Tuning a minibinder against PilT

On the twitching motility protein PilT from Marichromatium, several helices and their neighboring loops form a surface with threonines, small nonpolar side chains and a phenylalanine, bordered by charged residues. An 82-residue minibinder covers this patch, mainly with its beta strands and loops. None of the designs here has been made or tested in a lab, so every structure and outcome is a prediction.

The target sequence, which may be one domain of PilT: MSDTPKALFDVTVLTAAMTTESAGNDPARAAFTLVTDGRVRGYVCASAIDALHDFLARSQGQRQARGALDRLRTLFEIAPVDAGIVDAAIGLGWDYFDDALTHECARAQGLDYLITVNPEDFPGSALKVQPPEAFVRELHG

The starting binder: MSEIAELIARLLERNPEIPVIRVDASDPSGRKALFFFYRDGGEPVIKAVSRGRIESVRLDGAAEFASEYPDSLLEALRERLA

Here is the predicted structure of the unmutated complex.
């Protein structure tokens, strides 16, 4: 069937995948490549975009940051954030609100996976919360 | 300047062609953090990512910032400079 897996990539995986220093064997880069190859429908939470832009712009320049975001938007869909998602994230009561917001963004969008370097920060999730190396193994396996 | 700050400064000096240097570290429980080092307006900057956000740390405060990852971060920095 045409059920391409839908996965949200959190900021830990996106920052790792989008830096030029981390090449070759990097699991975050490998997971990103699954989206590039059409094997996975990639999503990024709308709340992460501003932080990603600021990071890239300050580290590599405005032109590079805009180009990277343009390419990201060509490959990834945005998972939106509205008041209901914010309220749901507050209601989780997690220690780290950015993780709660990311999680509720993915849940509200009906995604299958949440890809993060620290799955333990998403306790009790109904999503398949996986580190990038496990995600890559599962999709290849 | 702390040992961590000196190692970061040296790493940036040795690799001027790399716009962002990444070093991975883990705390004692195995939680991971990504550290990114670069120059912003000529000044060294540290960004840390371990929880759904990108956090900034000044170079002169690097030791306090890195207190959660002290052995792992030092080991990773020394390996990159070896």
């Amino acid at each position: 069937m045409s059920d391409t897996p839908k996965a949200l990539f959190d900021v830990t995986v996106l920052t790792a995948a989008m830096t030029t220093e981390s090449a070759g064997n990097d699991p975050a880069r490998a997971a990103f490549t699954l989206v590039t190859d059409g094997r996975v429908r990639g999503y990024v939470c709308a709340s992460a975009i501003d932080a990603l832009h600021d990071f890239l712009a300050r580290s590599q320049g405005q032109r590079q940051a805009r180009g990277a975001l343009d390419r990201l938007r060509t490959l990834f869909e945005i998972a939106p954030v509205d008041a209901g998602i914010v309220d749901a994230a507050i209601g989780l009561g997690w220690d780290y609100f950015d993780d709660a917001l990311t999680h509720e963004c993915a849940r509200a969008q009906g995604l299958d996976y949440l890809i993060t370097v620290n799955p333990e920060d998403f306790p009790g999730s109904a999503l398949k919360v996986q580190p990038p190396e496990a995600f890559v193994r599962e999709l290849h396996g | 300047m702390s040992e961590i700050a000196e190692l970061i400064a040296r790493l940036l000096e040795r690799n001027p062609e790399i716009p962002v240097i990444r070093v991975d570290a883990s705390d004692p429980s195995g939680r991971k953090a990504l550290f990114f080092f670069y120059r912003d307006g000529g000044e060294p900057v540290i960004k840390a990512v371990s929880r759904g956000r990108i956090e900034s740390v000044r170079l002169d405060g690097a030791a306090e910032f890195a207190s959660e990852y002290p052995d792992s971060l030092l080991e990773a920095l020394r390996e990159r400079l070896a």

At the outset, binder residues L34, F36, V49 and I54 rest against a patch that includes the target's V11, T12, T15, A16 and F55. Salt bridges surround them, including those from binder R22, D40 and R53 to target D26, R58 and D98, respectively. Each variant is built on, and compared with, the best design so far, called the working design.

K47L is predicted to weaken binding. Leucine still touches target F55, as the lysine does, but binder D40 and R53 lose their salt bridges and binder S50 loses a backbone hydrogen bond to target N118. A new contact between binder V49 and target T15 apparently does not compensate, and K47 stays.

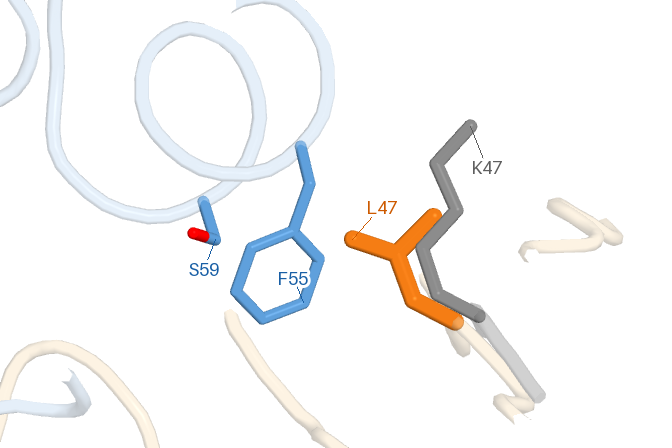
K47L beside target F55 and S59, with the old side chain in gray, the new one in orange and target residues in blue. Dashes in these pictures mark polar contacts in a single prediction; the text counts only contacts that most of the models share.

R22I is predicted to destabilize the complex severely. The arginine lies against target A16 and pairs with D26, whereas the isoleucine variant cannot be placed reliably on PilT. A short, uncharged side chain cannot form that salt bridge, which may be an important anchor.

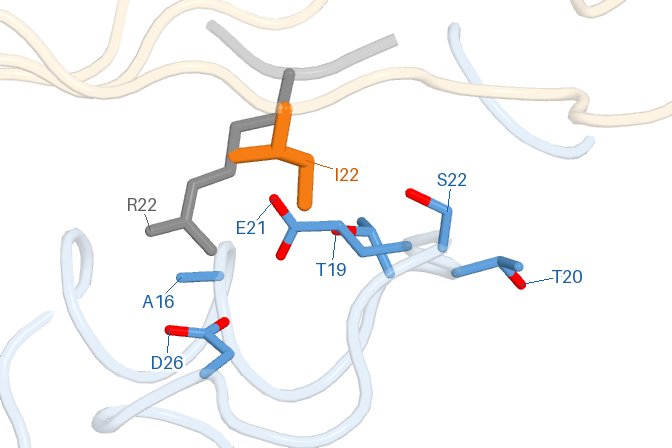
R22I with target A16, D26 and the stretch from T19 to S22.

I18S/V20E/R51K is predicted to be harmless, with no real gain. In these binder loops, serine gives up the contact with target E21, while glutamate trades packing on target S59 and Q60 for contact with T19 and hydrogen bonding to T20. Lysine stays against target Y96 without the arginine's hydrogen bond, though binder R31 now supplies one. The gains and losses may cancel, and the working design is unchanged.

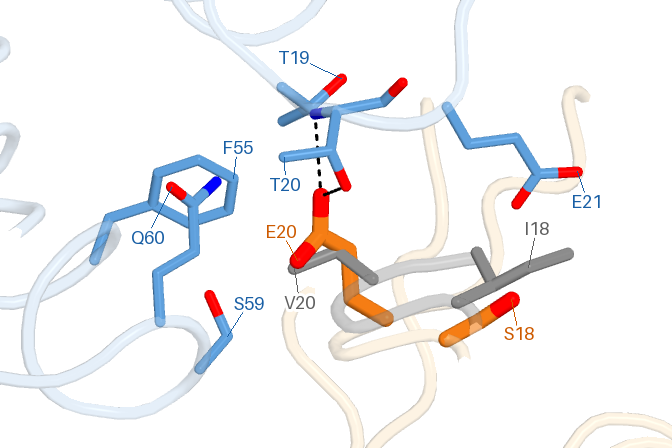
V20E and I18S near target T19, T20, E21, S59 and Q60.

With F36Y, the modelled interface improves. The phenylalanine, on the binder's second strand, sits against target T15, T19 and F55. Tyrosine keeps the ring against T15 and F55 and adds hydrogen bonds to the T15 side chain and the backbone of T15 and A16. Its hydroxyl seems well suited to a spot where polar groups lie beside a nonpolar surface. Although binder R51 loses its hydrogen bond to target Y96, F36Y joins the working design.

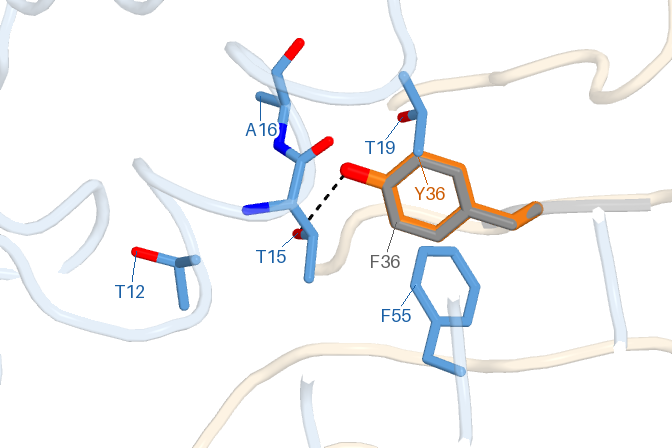
F36Y among target T12, T15, A16, T19 and F55.

P19N/L34P/Y36L is predicted to be very harmful, and no credible bound arrangement emerges. Binder P19 only grazes target E21 and S59, but L34 contacts target T12, and Y36 provides both packing and hydrogen bonds. Proline tends to disrupt a strand, and leucine lacks tyrosine's ring and hydroxyl. Either could matter, but the mutations cannot be judged separately here.

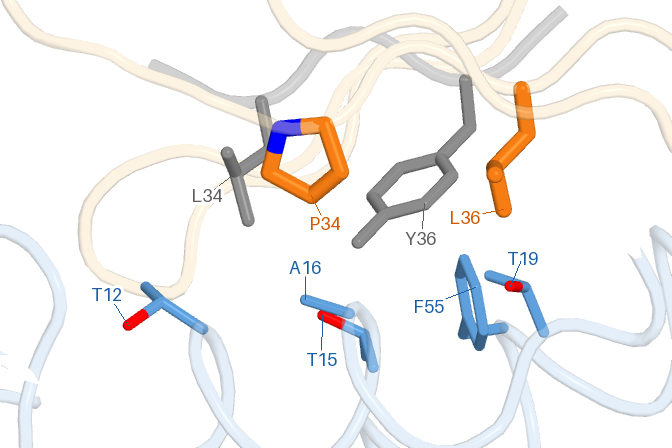
Y36L and L34P with target T12, T15, A16, T19 and F55.

Y36R/K47I/R51H is predicted to weaken binding greatly. In the working design, Y36 and K47 both lean on target F55, and R51 lies against target Y96. The variant has no dependable position on the target, so its contacts are unknown. Replacing the tyrosine ring with a flexible, charged chain is a plausible cause, though the other mutations may contribute.

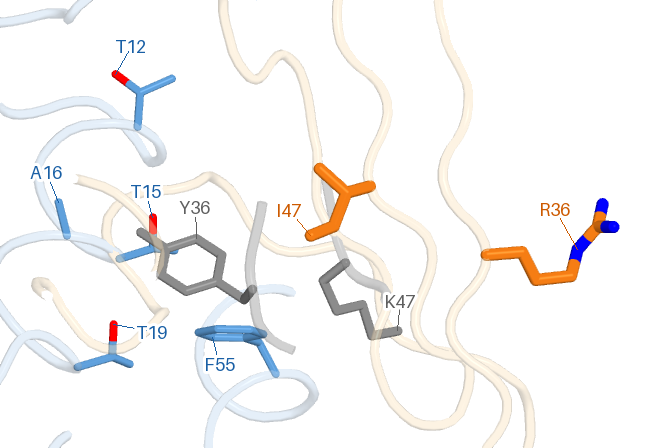
Y36R and K47I laid onto the working design's pose, near target T15, A16 and F55.

The modelled interface deteriorates with I54T. From the fourth strand, isoleucine reaches target T15, A51 and F55, while the smaller, more polar threonine makes no lasting contact. Among other shifts, binder G52 loses its backbone hydrogen bond to target D99 and binder V49 leaves target V11. This site appears to need nonpolar bulk, and I54 is retained.

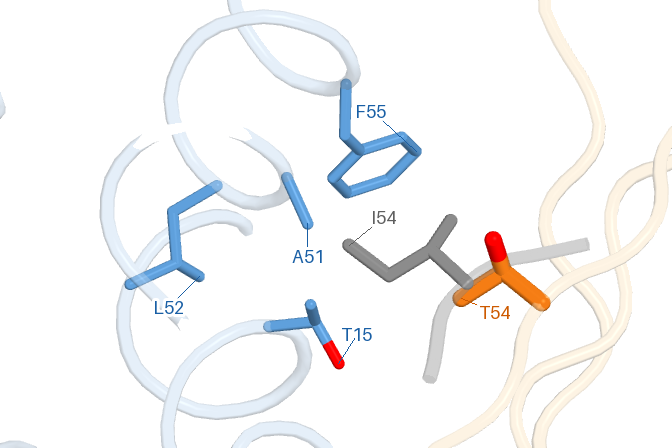
I54T facing target T15, A51, L52 and F55.

R22E/K47L/R53F is predicted to destabilize the complex strongly, leaving the binder's placement uncertain. Binder R22 hydrogen bonds to target T20 and pairs with D26, so glutamate would put like charges together. K47 and R53, which touch target F55 and D98, are replaced too. The result fits the earlier loss with R22I, but K47L is also unfavorable alone, so the charge reversal cannot take all the blame.

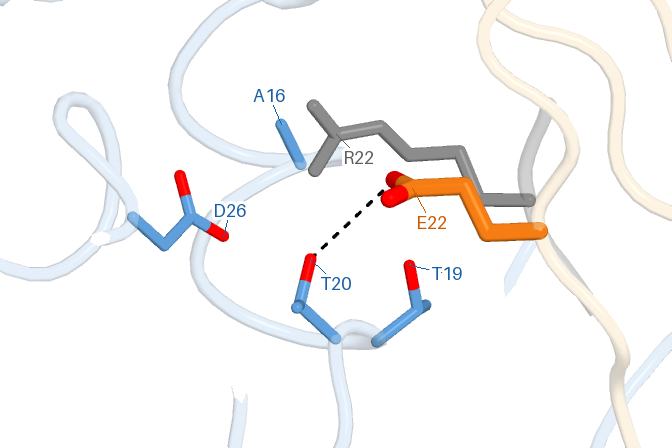
R22E near target A16, T19, T20 and D26.

S26E/L34F/S50F is predicted to be harmful. Binder position 26 has no steady contact with PilT in either form. At 34, the larger ring meets target A16 and V117 in place of T12, and at 50, phenylalanine only brushes target T12, where serine brushes T12 and N118. The added bulk may fit poorly, but the contacts offer no clear explanation.

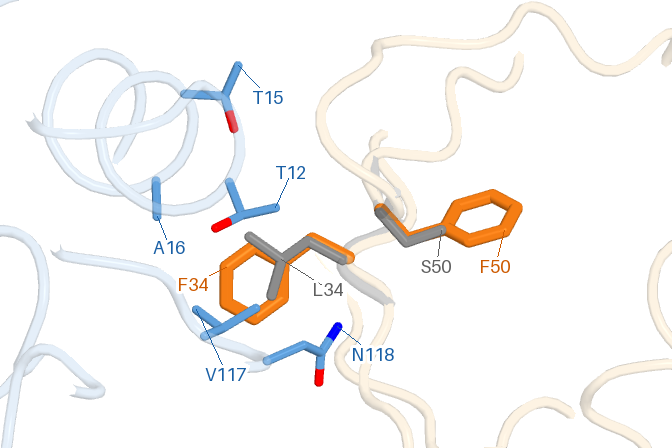
L34F and S50F with target T12, A16, V117 and N118.

I54M is predicted to leave binding about the same. Methionine preserves the contacts with target T15, A51 and F55 and also reaches V11. Set beside the threonine result, this suggests that size and nonpolar character matter more here than exact shape. With no clear advantage to the swap, the working design keeps isoleucine.

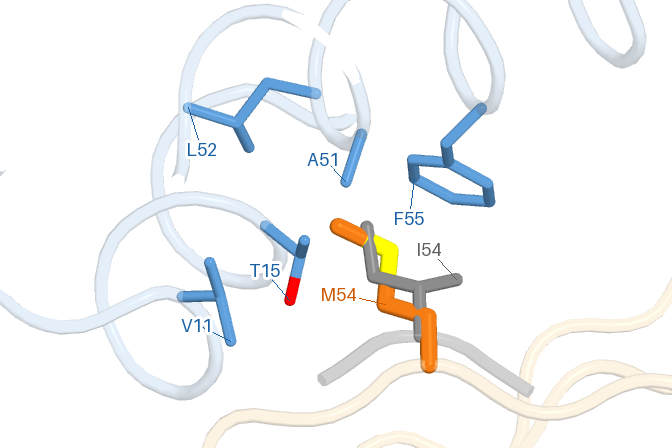
I54M among target V11, T15, A51, L52 and F55.

For V20Y/V49H/R53K, the prediction is much weaker binding, with no convincing docked structure. Binder V20 normally rests on target S59 and Q60, V49 on target V11 and T12, and R53 on target D98. Lysine preserves the charge at 53, so crowding from rings in place of the small valines is a reasonable guess, though no single mutation is isolated.

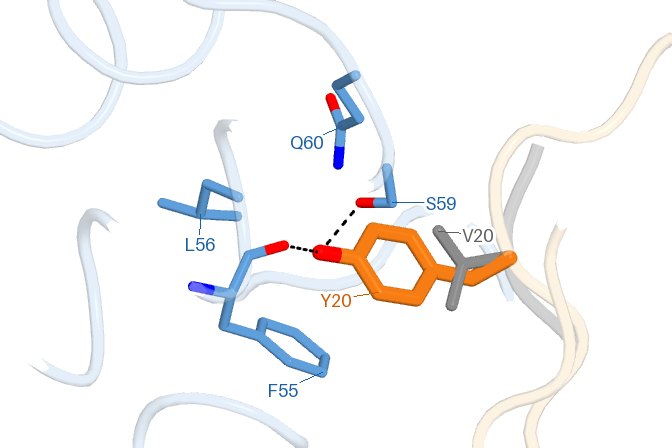
V20Y beside target F55, L56, S59 and Q60.

With V49L, the modelled interface deteriorates sharply. Leucine, on the third strand, keeps valine's contacts with target V11 and T12 and adds T15. Meanwhile, binder I54 loses its contact with T15, and binder K32 parts from target V117. The longer side chain may displace its neighbors, although these modest shifts do not fully explain so large a drop. V49 stays.

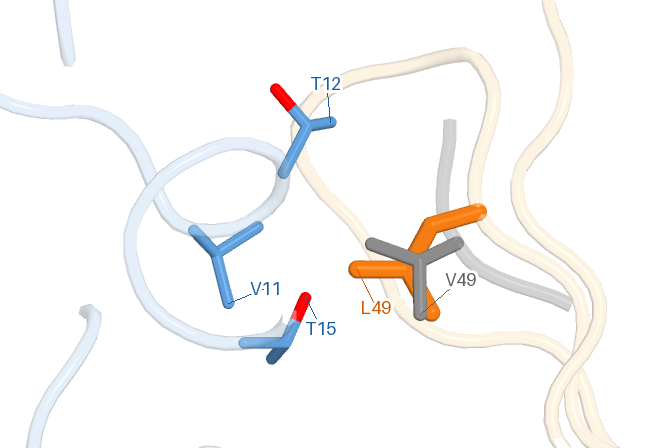
V49L against target V11, T12 and T15.

A48S is predicted to be harmless. Although it is next to V49 in the third strand, neither alanine nor serine engages the target, consistent with the way side chains alternate between the faces of a sheet. Binder P19 picks up a contact with target T20, to no evident benefit, and the mutation is not kept.

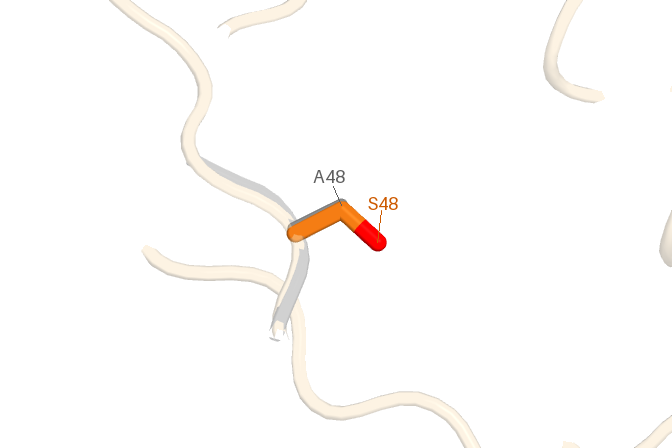
A48S, with no target residue close enough to be drawn.

F37A/I46M/P70S is predicted to stabilize the complex. These positions lie in the binder's second strand, third strand and second helix, and none makes steady contact with PilT before or after. Elsewhere, binder V49 gains contact with target T15, binder K32 leaves target V117, and Y36 loses its hydrogen bond to the T15 backbone. The contacts do not explain the gain, which might reflect a change in the binder's own packing. All three mutations enter the working design, with their individual contributions unknown.

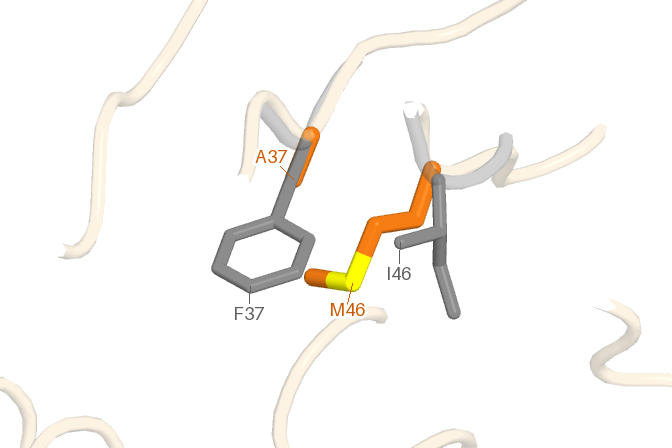
F37A and I46M, with no target residue near enough to show.

S56A makes essentially no difference to predicted binding. Neither side chain at this fourth-strand position holds a contact with the target, so the serine hydroxyl seems dispensable for the interface. The mutation is not carried forward.

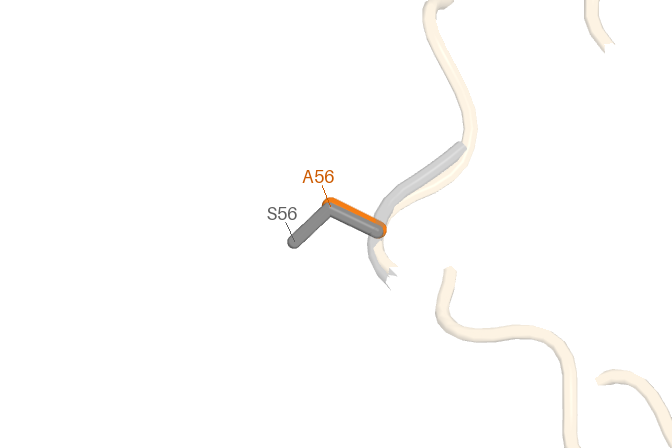
S56A, with no target residue within drawing range.

I18L is predicted to be neutral. The isoleucine in this binder loop touches target E21, and leucine lets that contact go. The earlier variant containing I18S also loses it without a net penalty, suggesting that it contributes little. The working design keeps I18.

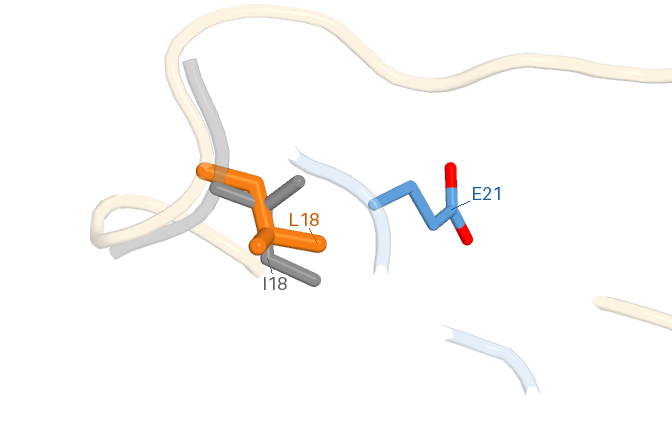
I18L beside target E21.

The best design overall is therefore F36Y/F37A/I46M/P70S. It is predicted to bind far better than the starting binder, and its interface is modelled with confidence.

Its sequence is: MSEIAELIARLLERNPEIPVIRVDASDPSGRKALFYAYRDGGEPVMKAVSRGRIESVRLDGAAEFASEYSDSLLEALRERLA

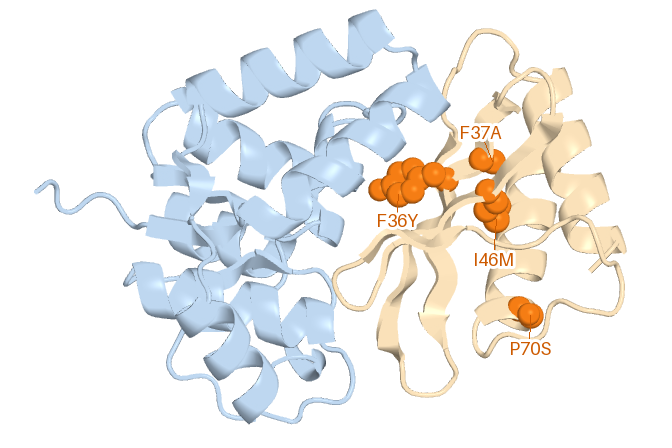
The whole final complex, with the target in pale blue, the binder in pale orange and side chains that differ from the start as orange spheres.

For this PilT surface, the predictions favor a closely fitted sheet over target V11, T12, T15 and F55. Binder position 36 does best with tyrosine, which combines ring packing with hydrogen bonds to target T15 and A16. Position 54 favors a substantial nonpolar side chain, either isoleucine or methionine, while position 49 favors compact valine. Around this center, the predictions support keeping arginine at 22, opposite target D26, and lysine at 47, beside target F55. Away from the interface, binder A37, M46 and S70 are favored as a set, and positions 18, 48 and 56 tolerate the substitutions tried.

The changes to avoid, on these predictions, are removing the positive charge at 22, enlarging 49, putting leucine at 47 and making 54 small and polar. Replacing L34, removing the ring at 36 and putting a ring at 20 also look risky, though that evidence comes only from combined mutations.